Student: The target is the CATRA-Associated Small Protein domain-containing protein from Micromonosporaceae.

Target sequence: MTTAREIIFRAVAEETDLLLSRVETWQLPPDRWPAVDAALAEVAGAMAAGDAAALRSAAALLESTGPGRITRLGAEPPQGPPPPIRDRIVRIAHRRSEPPPPSPESESDGND

Starting minibinder: NYYYYYYSYLYEYLSRIYRMIADRLIYIAENPSEEEEEELLRMAQPFERFGEELKRMREALAAQ

Tutor: None of these binders has been made or tested, so every structure and binding effect is a prediction.

Student: Briefly, what does the binder substitution p.Leu40Val do to binding?

Tutor: It impairs predicted binding. Leu40, in the binder's second helix, rests against the target's Met1. The valine variant has no reliable pose, so its contacts are unknown. Valine is shorter and branches at its beta carbon, next to the backbone, which may cost both reach and helix stability.

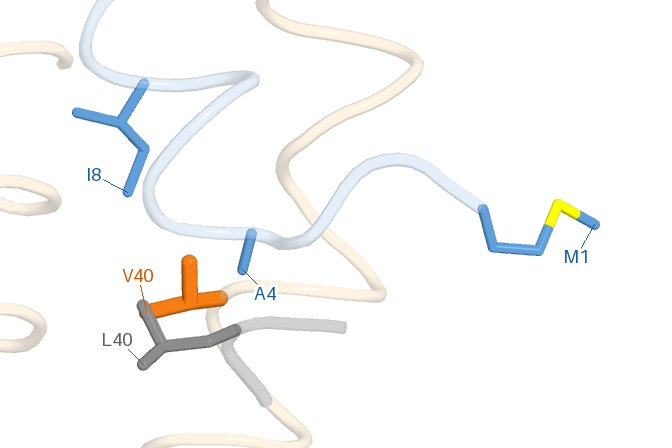
Position 40 in p.Leu40Val, with the old side chain gray, the new one orange, and target Met1, Ala4 and Ile8 blue. These views use one predicted model apiece and draw its polar contacts as dashes; only those that persist from model to model count as bonds in the text.

Student: Does p.Glu30Asn hold the target more tightly?

Tutor: Seemingly not; its predicted grip loosens. Glu30, in the first helix, only grazes target Arg5, and the variant's placement is uncertain. Asparagine is shorter and less suited to helices, which may matter more than that faint contact.

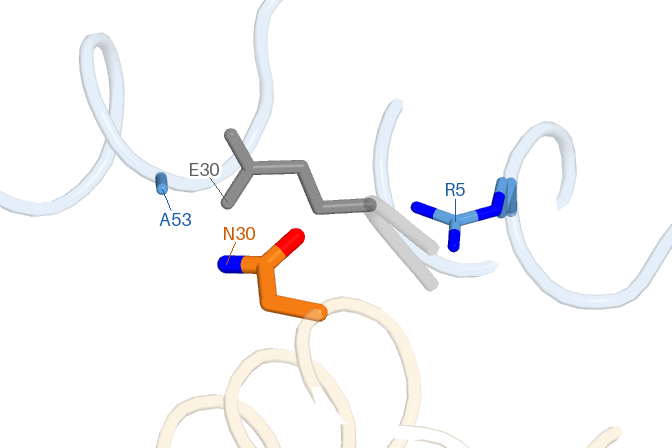
The p.Glu30Asn substitution with target Arg5 and Ala53.

Student: Does p.Phe47Tyr compromise binding relative to the best design so far?

Tutor: Yes, the prediction is weaker. Phe47, in the second helix, lies against target Ile8 and Ala11. No dependable pose emerges with tyrosine, but its added hydroxyl may be unwelcome on that nonpolar patch.

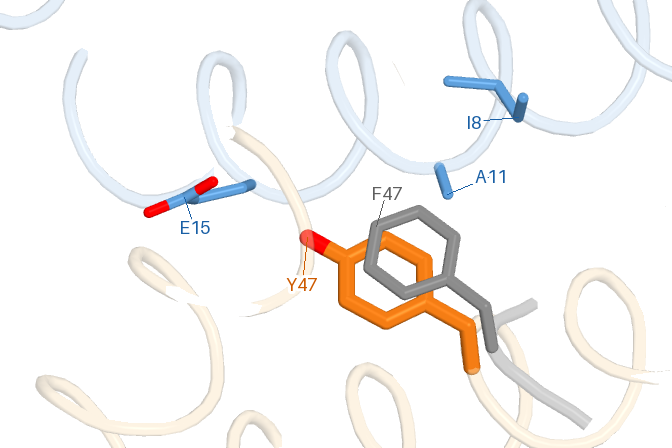
The p.Phe47Tyr substitution with target Ile8, Ala11 and Glu15.

Student: Is p.Ala44Val harmful or helpful to the complex?

Tutor: Harmful, as modelled. Ala44, also in the second helix, nestles against target Ala4 and Ile7. The variant cannot be placed with confidence; I suspect the space suits a methyl group and little more.

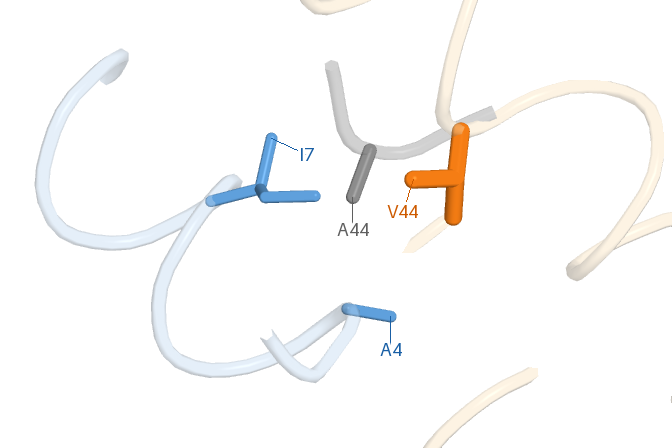
The p.Ala44Val substitution with target Ala4 and Ile7.

Student: Does p.Ala44Asn leave binding unchanged?

Tutor: No, predicted binding falls sharply, again without a trustworthy pose. Asparagine probably crowds the same spot while bringing a polar amide to hydrocarbon side chains that cannot hydrogen-bond with it.

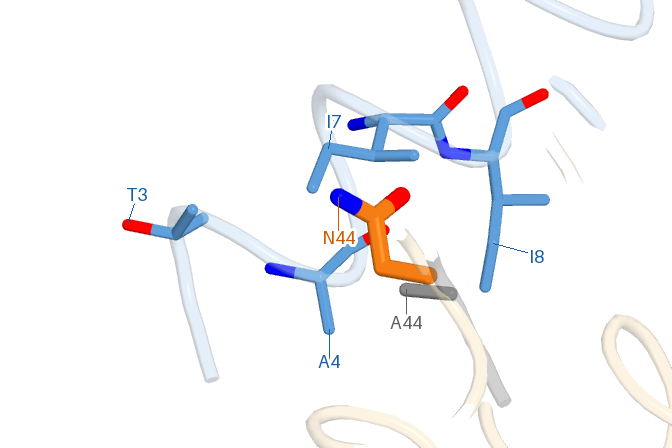
The p.Ala44Asn variant overlaid on the earlier pose, with target Thr3, Ala4, Ile7 and Ile8.

Student: In short, how does p.Glu37Leu affect binding?

Tutor: It severely impairs predicted binding. Glu37, early in the second helix, leans on target Met1, and the variant's contacts are unresolved. Leucine would seem a natural partner for methionine, so the old contact doesn't explain the loss.

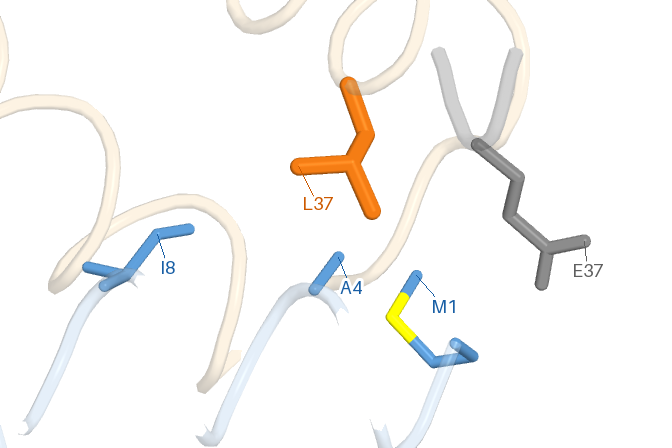
The p.Glu37Leu variant overlaid on the earlier pose, with target Met1, Ala4 and Ile8.

Student: Does p.Phe47Arg grip the target more firmly?

Tutor: Apparently not; the modelled grip is far looser, with no settled pose. A flexible, charged chain replaces the ring that covered target Ile8 and Ala11. Together with the tyrosine result, this suggests the patch prefers a wholly nonpolar partner.

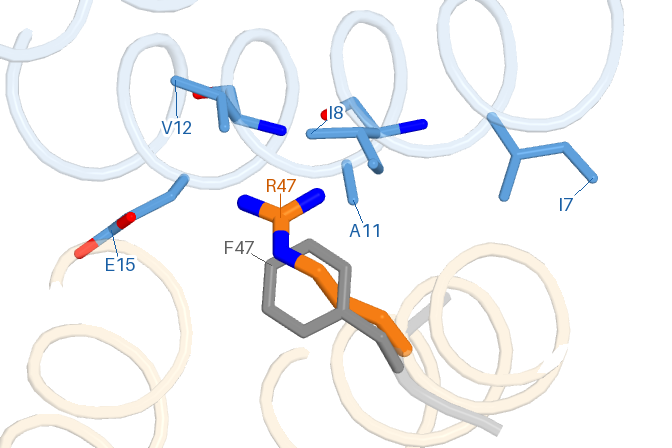
The p.Phe47Arg variant overlaid on the earlier pose, with target Ile7, Ile8, Ala11, Val12 and Glu15.

Student: Does p.Glu48Thr compromise binding?

Tutor: Yes, it is predicted to. Glu48, in the second helix, lies along target Ile7, since even a charged side chain can pack through its carbon stem. Threonine's contacts are uncertain, but this short, beta-branched residue may fail to reach as far.

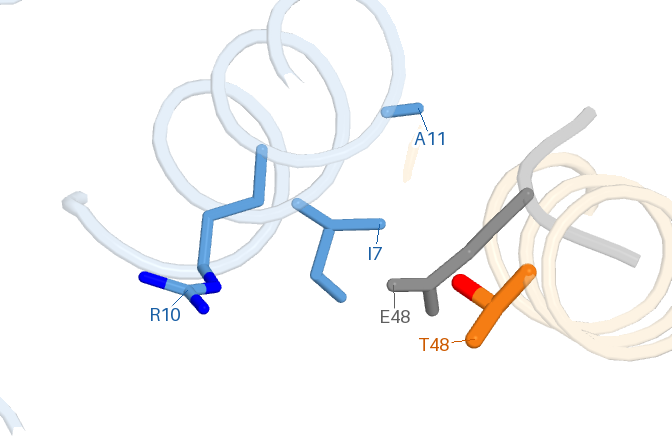
The p.Glu48Thr substitution with target Ile7, Arg10 and Ala11.

Student: Is p.Leu40Ile helpful or harmful?

Tutor: Very harmful, by prediction, and no convincing pose replaces the one with leucine against target Met1. Isoleucine matches leucine in size but shares valine's beta branch, so shape looks like the common problem.

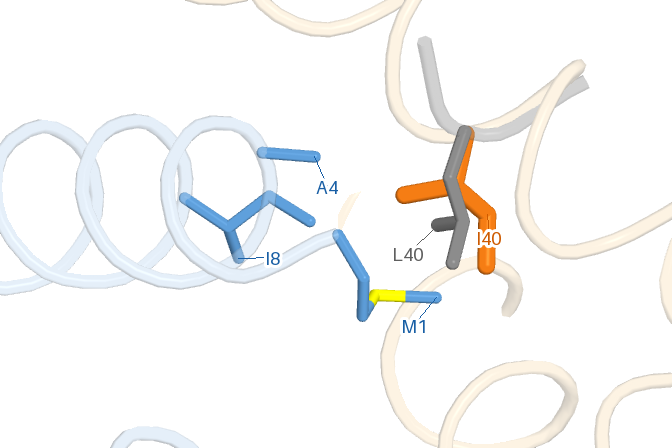
The p.Leu40Ile variant overlaid on the earlier pose, with target Met1, Ala4 and Ile8.

Student: Does binding stay the same with p.Asp23Thr?

Tutor: No, computed binding drops steeply. Asp23, in the first helix, forms a salt bridge with target Arg56. The variant's pose is unclear, but neutral threonine cannot supply that charge pairing, which is the likely cost.

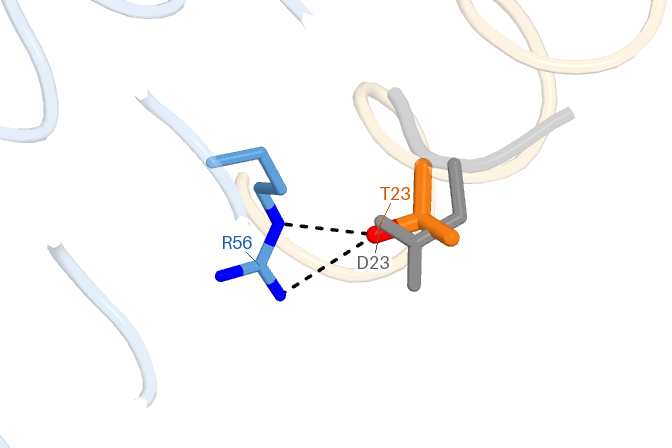
The p.Asp23Thr substitution with target Arg56.

Student: Briefly, p.Tyr18Met and binding?

Tutor: Predicted binding suffers. The binder's Tyr18, in the first helix, sits against target Glu15. Methionine yields no reliable pose, and may be a poor stand-in for a broad, rigid ring with a hydroxyl.

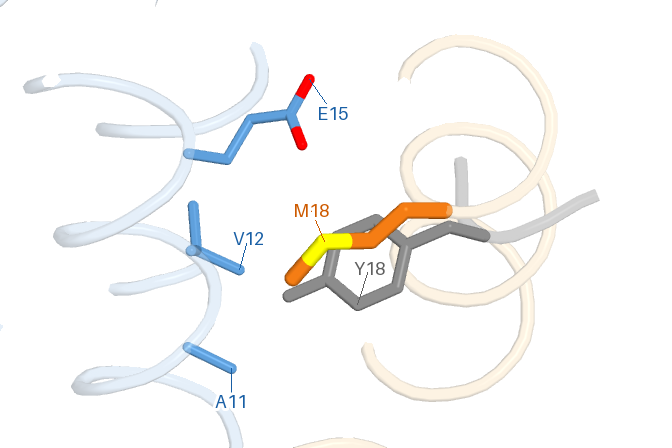
The p.Tyr18Met substitution with target Ala11, Val12 and Glu15.

Student: Does p.Ala44Phe hold on more tightly?

Tutor: Seemingly not; its predicted hold is much weaker and its placement uncertain. Valine, asparagine and phenylalanine differ chemically but are all larger than alanine, which points to limited room against target Ala4 and Ile7.

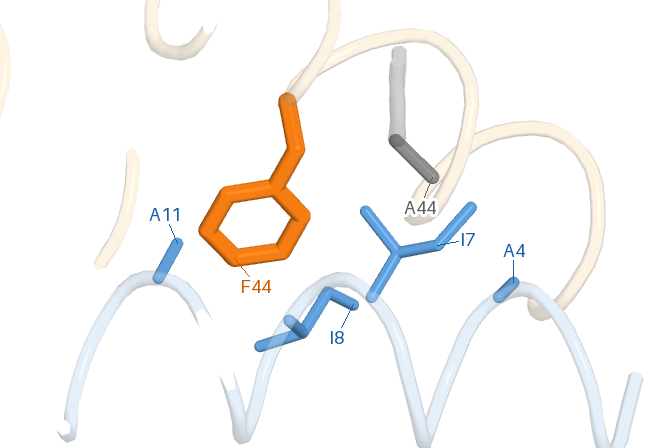
The p.Ala44Phe variant overlaid on the earlier pose, with target Ala4, Ile7, Ile8 and Ala11.

Student: Does p.Glu35Ala compromise binding?

Tutor: No, it brings a large predicted improvement and becomes the best design so far. Position 35 is in a binder loop, and neither residue there keeps steady contact with the target. Elsewhere, binder Glu37 gains a hydrogen bond to the backbone of target Ala4, and Leu40 now presses on that alanine. Binder Glu30 also comes near target Asp51, a like charge. Removing a charge from a run of glutamates may help the neighboring helix settle, though the contacts don't establish that.

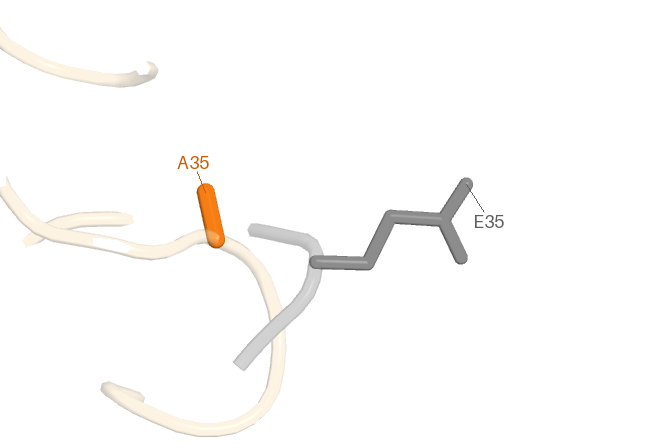
The p.Glu35Ala substitution, with no target residue close enough to draw.

Student: With Ala35 carried forward, is p.Arg58Ala harmful or helpful?

Tutor: Strongly harmful, as computed. Binder Arg58, late in the second helix, lies against target Arg22 in the best design so far. The variant has no dependable pose, but alanine presumably lacks the length to reach across.

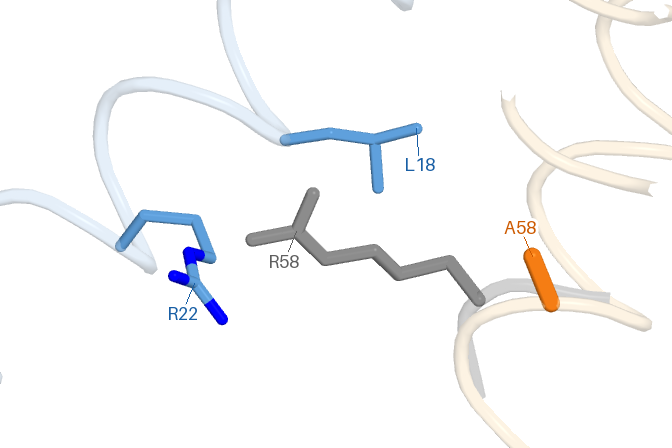
The p.Arg58Ala variant overlaid on the earlier pose, with target Leu18 and Arg22.

Student: Does p.Ala22Leu leave binding unchanged?

Tutor: No, predicted binding goes up, making this the best design so far. Binder Ala22, in the first helix, only brushes target Val12 and Arg56, whereas leucine packs against Ala11 and Val12. It probably fills a nonpolar gap that alanine leaves open.

The neighbors adjust too. Binder Ile26 trades target Ala52 for Val12, and Glu30 settles against target Ala53. Binder Tyr18 loses a hydrogen bond to the backbone of target Ala11, and Ala44 loses touch with target Ile8.

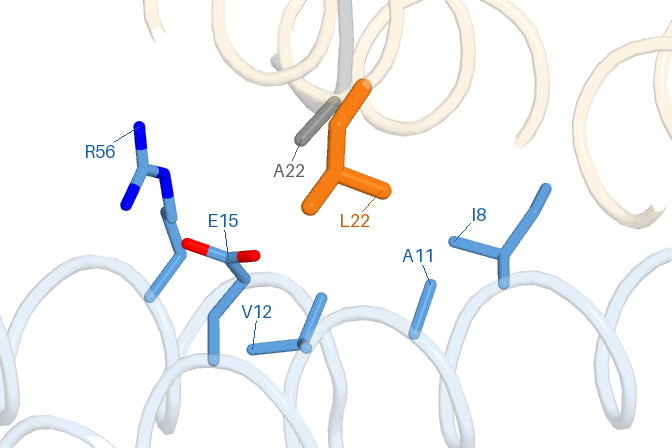
The p.Ala22Leu substitution with target Ile8, Ala11, Val12, Glu15 and Arg56.

Student: Keeping Leu22 and Ala35, what does p.Arg58Ile do?

Tutor: It impairs predicted binding. Arg58 now rests on target Leu18, while isoleucine makes no lasting contact. Binder Arg19 also stops packing against target Glu15. As with alanine, reach seems to be missing, and being hydrophobic doesn't make up for it.

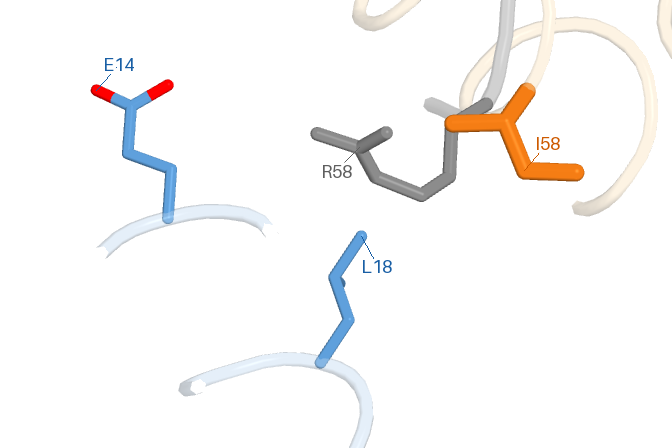
The p.Arg58Ile substitution with target Glu14 and Leu18.

Student: Does p.Glu30Gln hold the target more tightly?

Tutor: Seemingly not; the predicted grip stays similar, so Glu30 remains. Glutamine keeps the contact with target Ala53 and removes the like charge near Asp51, but binder Glu48 loses a salt bridge with target Arg10. Those effects may cancel. Since the shorter asparagine fared worse, albeit in the starting design, length may matter more here than charge.

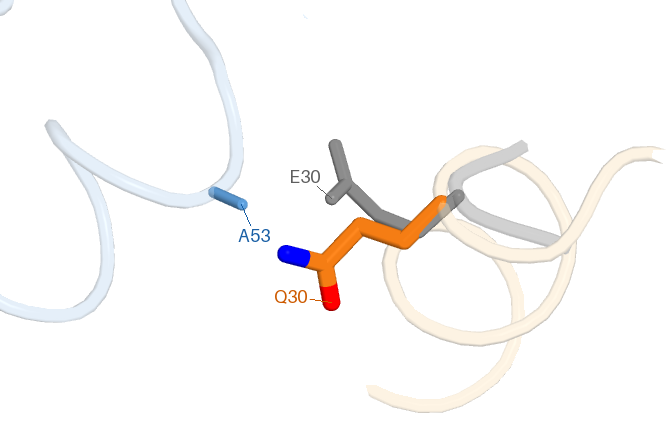
The p.Glu30Gln substitution with target Ala53.

Student: Does p.Pro32Thr compromise binding?

Tutor: No, it about matches the best design so far in the predictions, and isn't carried forward. Pro32, in the binder's loop, has no stable contact, while threonine forms a hydrogen bond through its backbone to target Arg5. An exposed bond competes with water, and losing proline's rigidity may offset any gain.

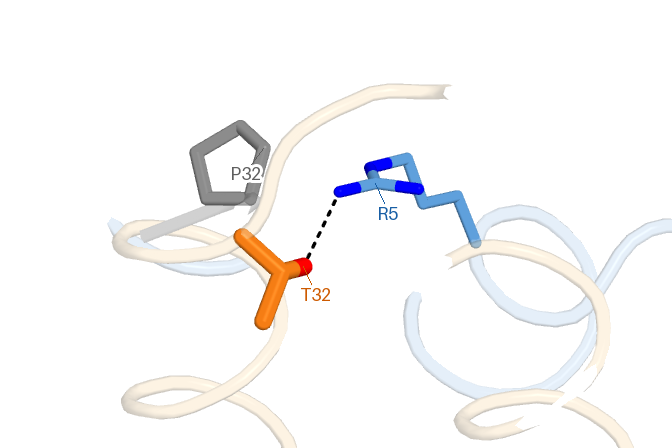
The p.Pro32Thr substitution with target Arg5.

Student: Is p.Tyr27Arg helpful or harmful?

Tutor: Harmful, as modelled. Neither residue at this first-helix position touches the target steadily. Yet binder Leu40 loses its packing against target Ala4 and Ile8, while Glu30 no longer sits near target Asp51. Tyrosine may help hold the binder's helices in position, so the effect could be indirect.

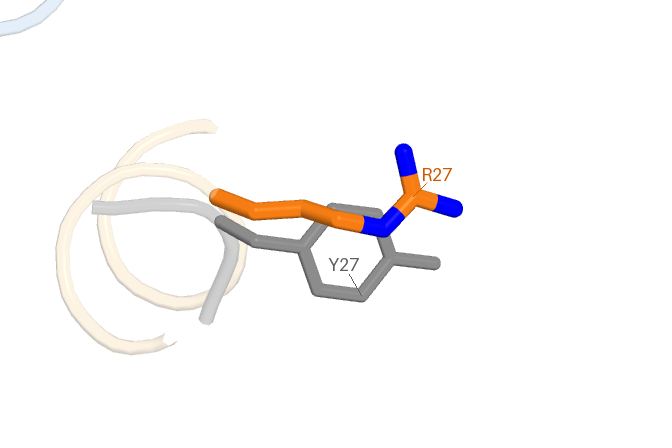
The p.Tyr27Arg substitution, with no target residue near enough to draw.

Student: Which design comes out best overall?

Tutor: The one with p.Ala22Leu/p.Glu35Ala. It is predicted to bind far better than the start, and its interface is modelled with confidence.

Final sequence: NYYYYYYSYLYEYLSRIYRMILDRLIYIAENPSEAEEEELLRMAQPFERFGEELKRMREALAAQ

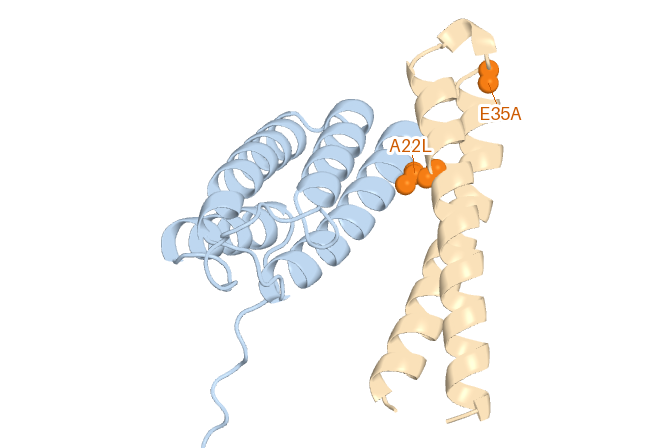
The whole final complex, with the target pale blue, the binder pale orange, and the side chains from p.Ala22Leu/p.Glu35Ala as orange spheres.

Student: What does this target want from a binder?

Tutor: The predictions favor closely fitted nonpolar side chains along the target's helical stretch from Ala4 to Val12. That means leucine at binder position 22 against Ala11 and Val12, leucine at 40 against Ala4 and Ile8, little alanine at 44 against Ala4 and Ile7, and phenylalanine at 47 against Ala11. Binder Leu25, Ile26 and Leu41 add packing, though no variant probes them.

Around that core, they favor binder Asp23 paired with target Arg56, Glu48 reaching target Ile7 and Arg10, Tyr18 against target Glu15, and a long Arg58 reaching target Leu18. Binder Arg19 also pairs with Glu15, and position 30 accepts glutamate or glutamine. Away from direct contact, they prefer alanine at 35 and keeping Tyr27 and Glu37.

They disfavor beta branching at 40, extra bulk at 44, polar groups at 47, losing the negative charge at 23, and shorter side chains at 30, 48 or 58. Many of those variants lack a reliable pose, so the preferences are firmer than the explanations.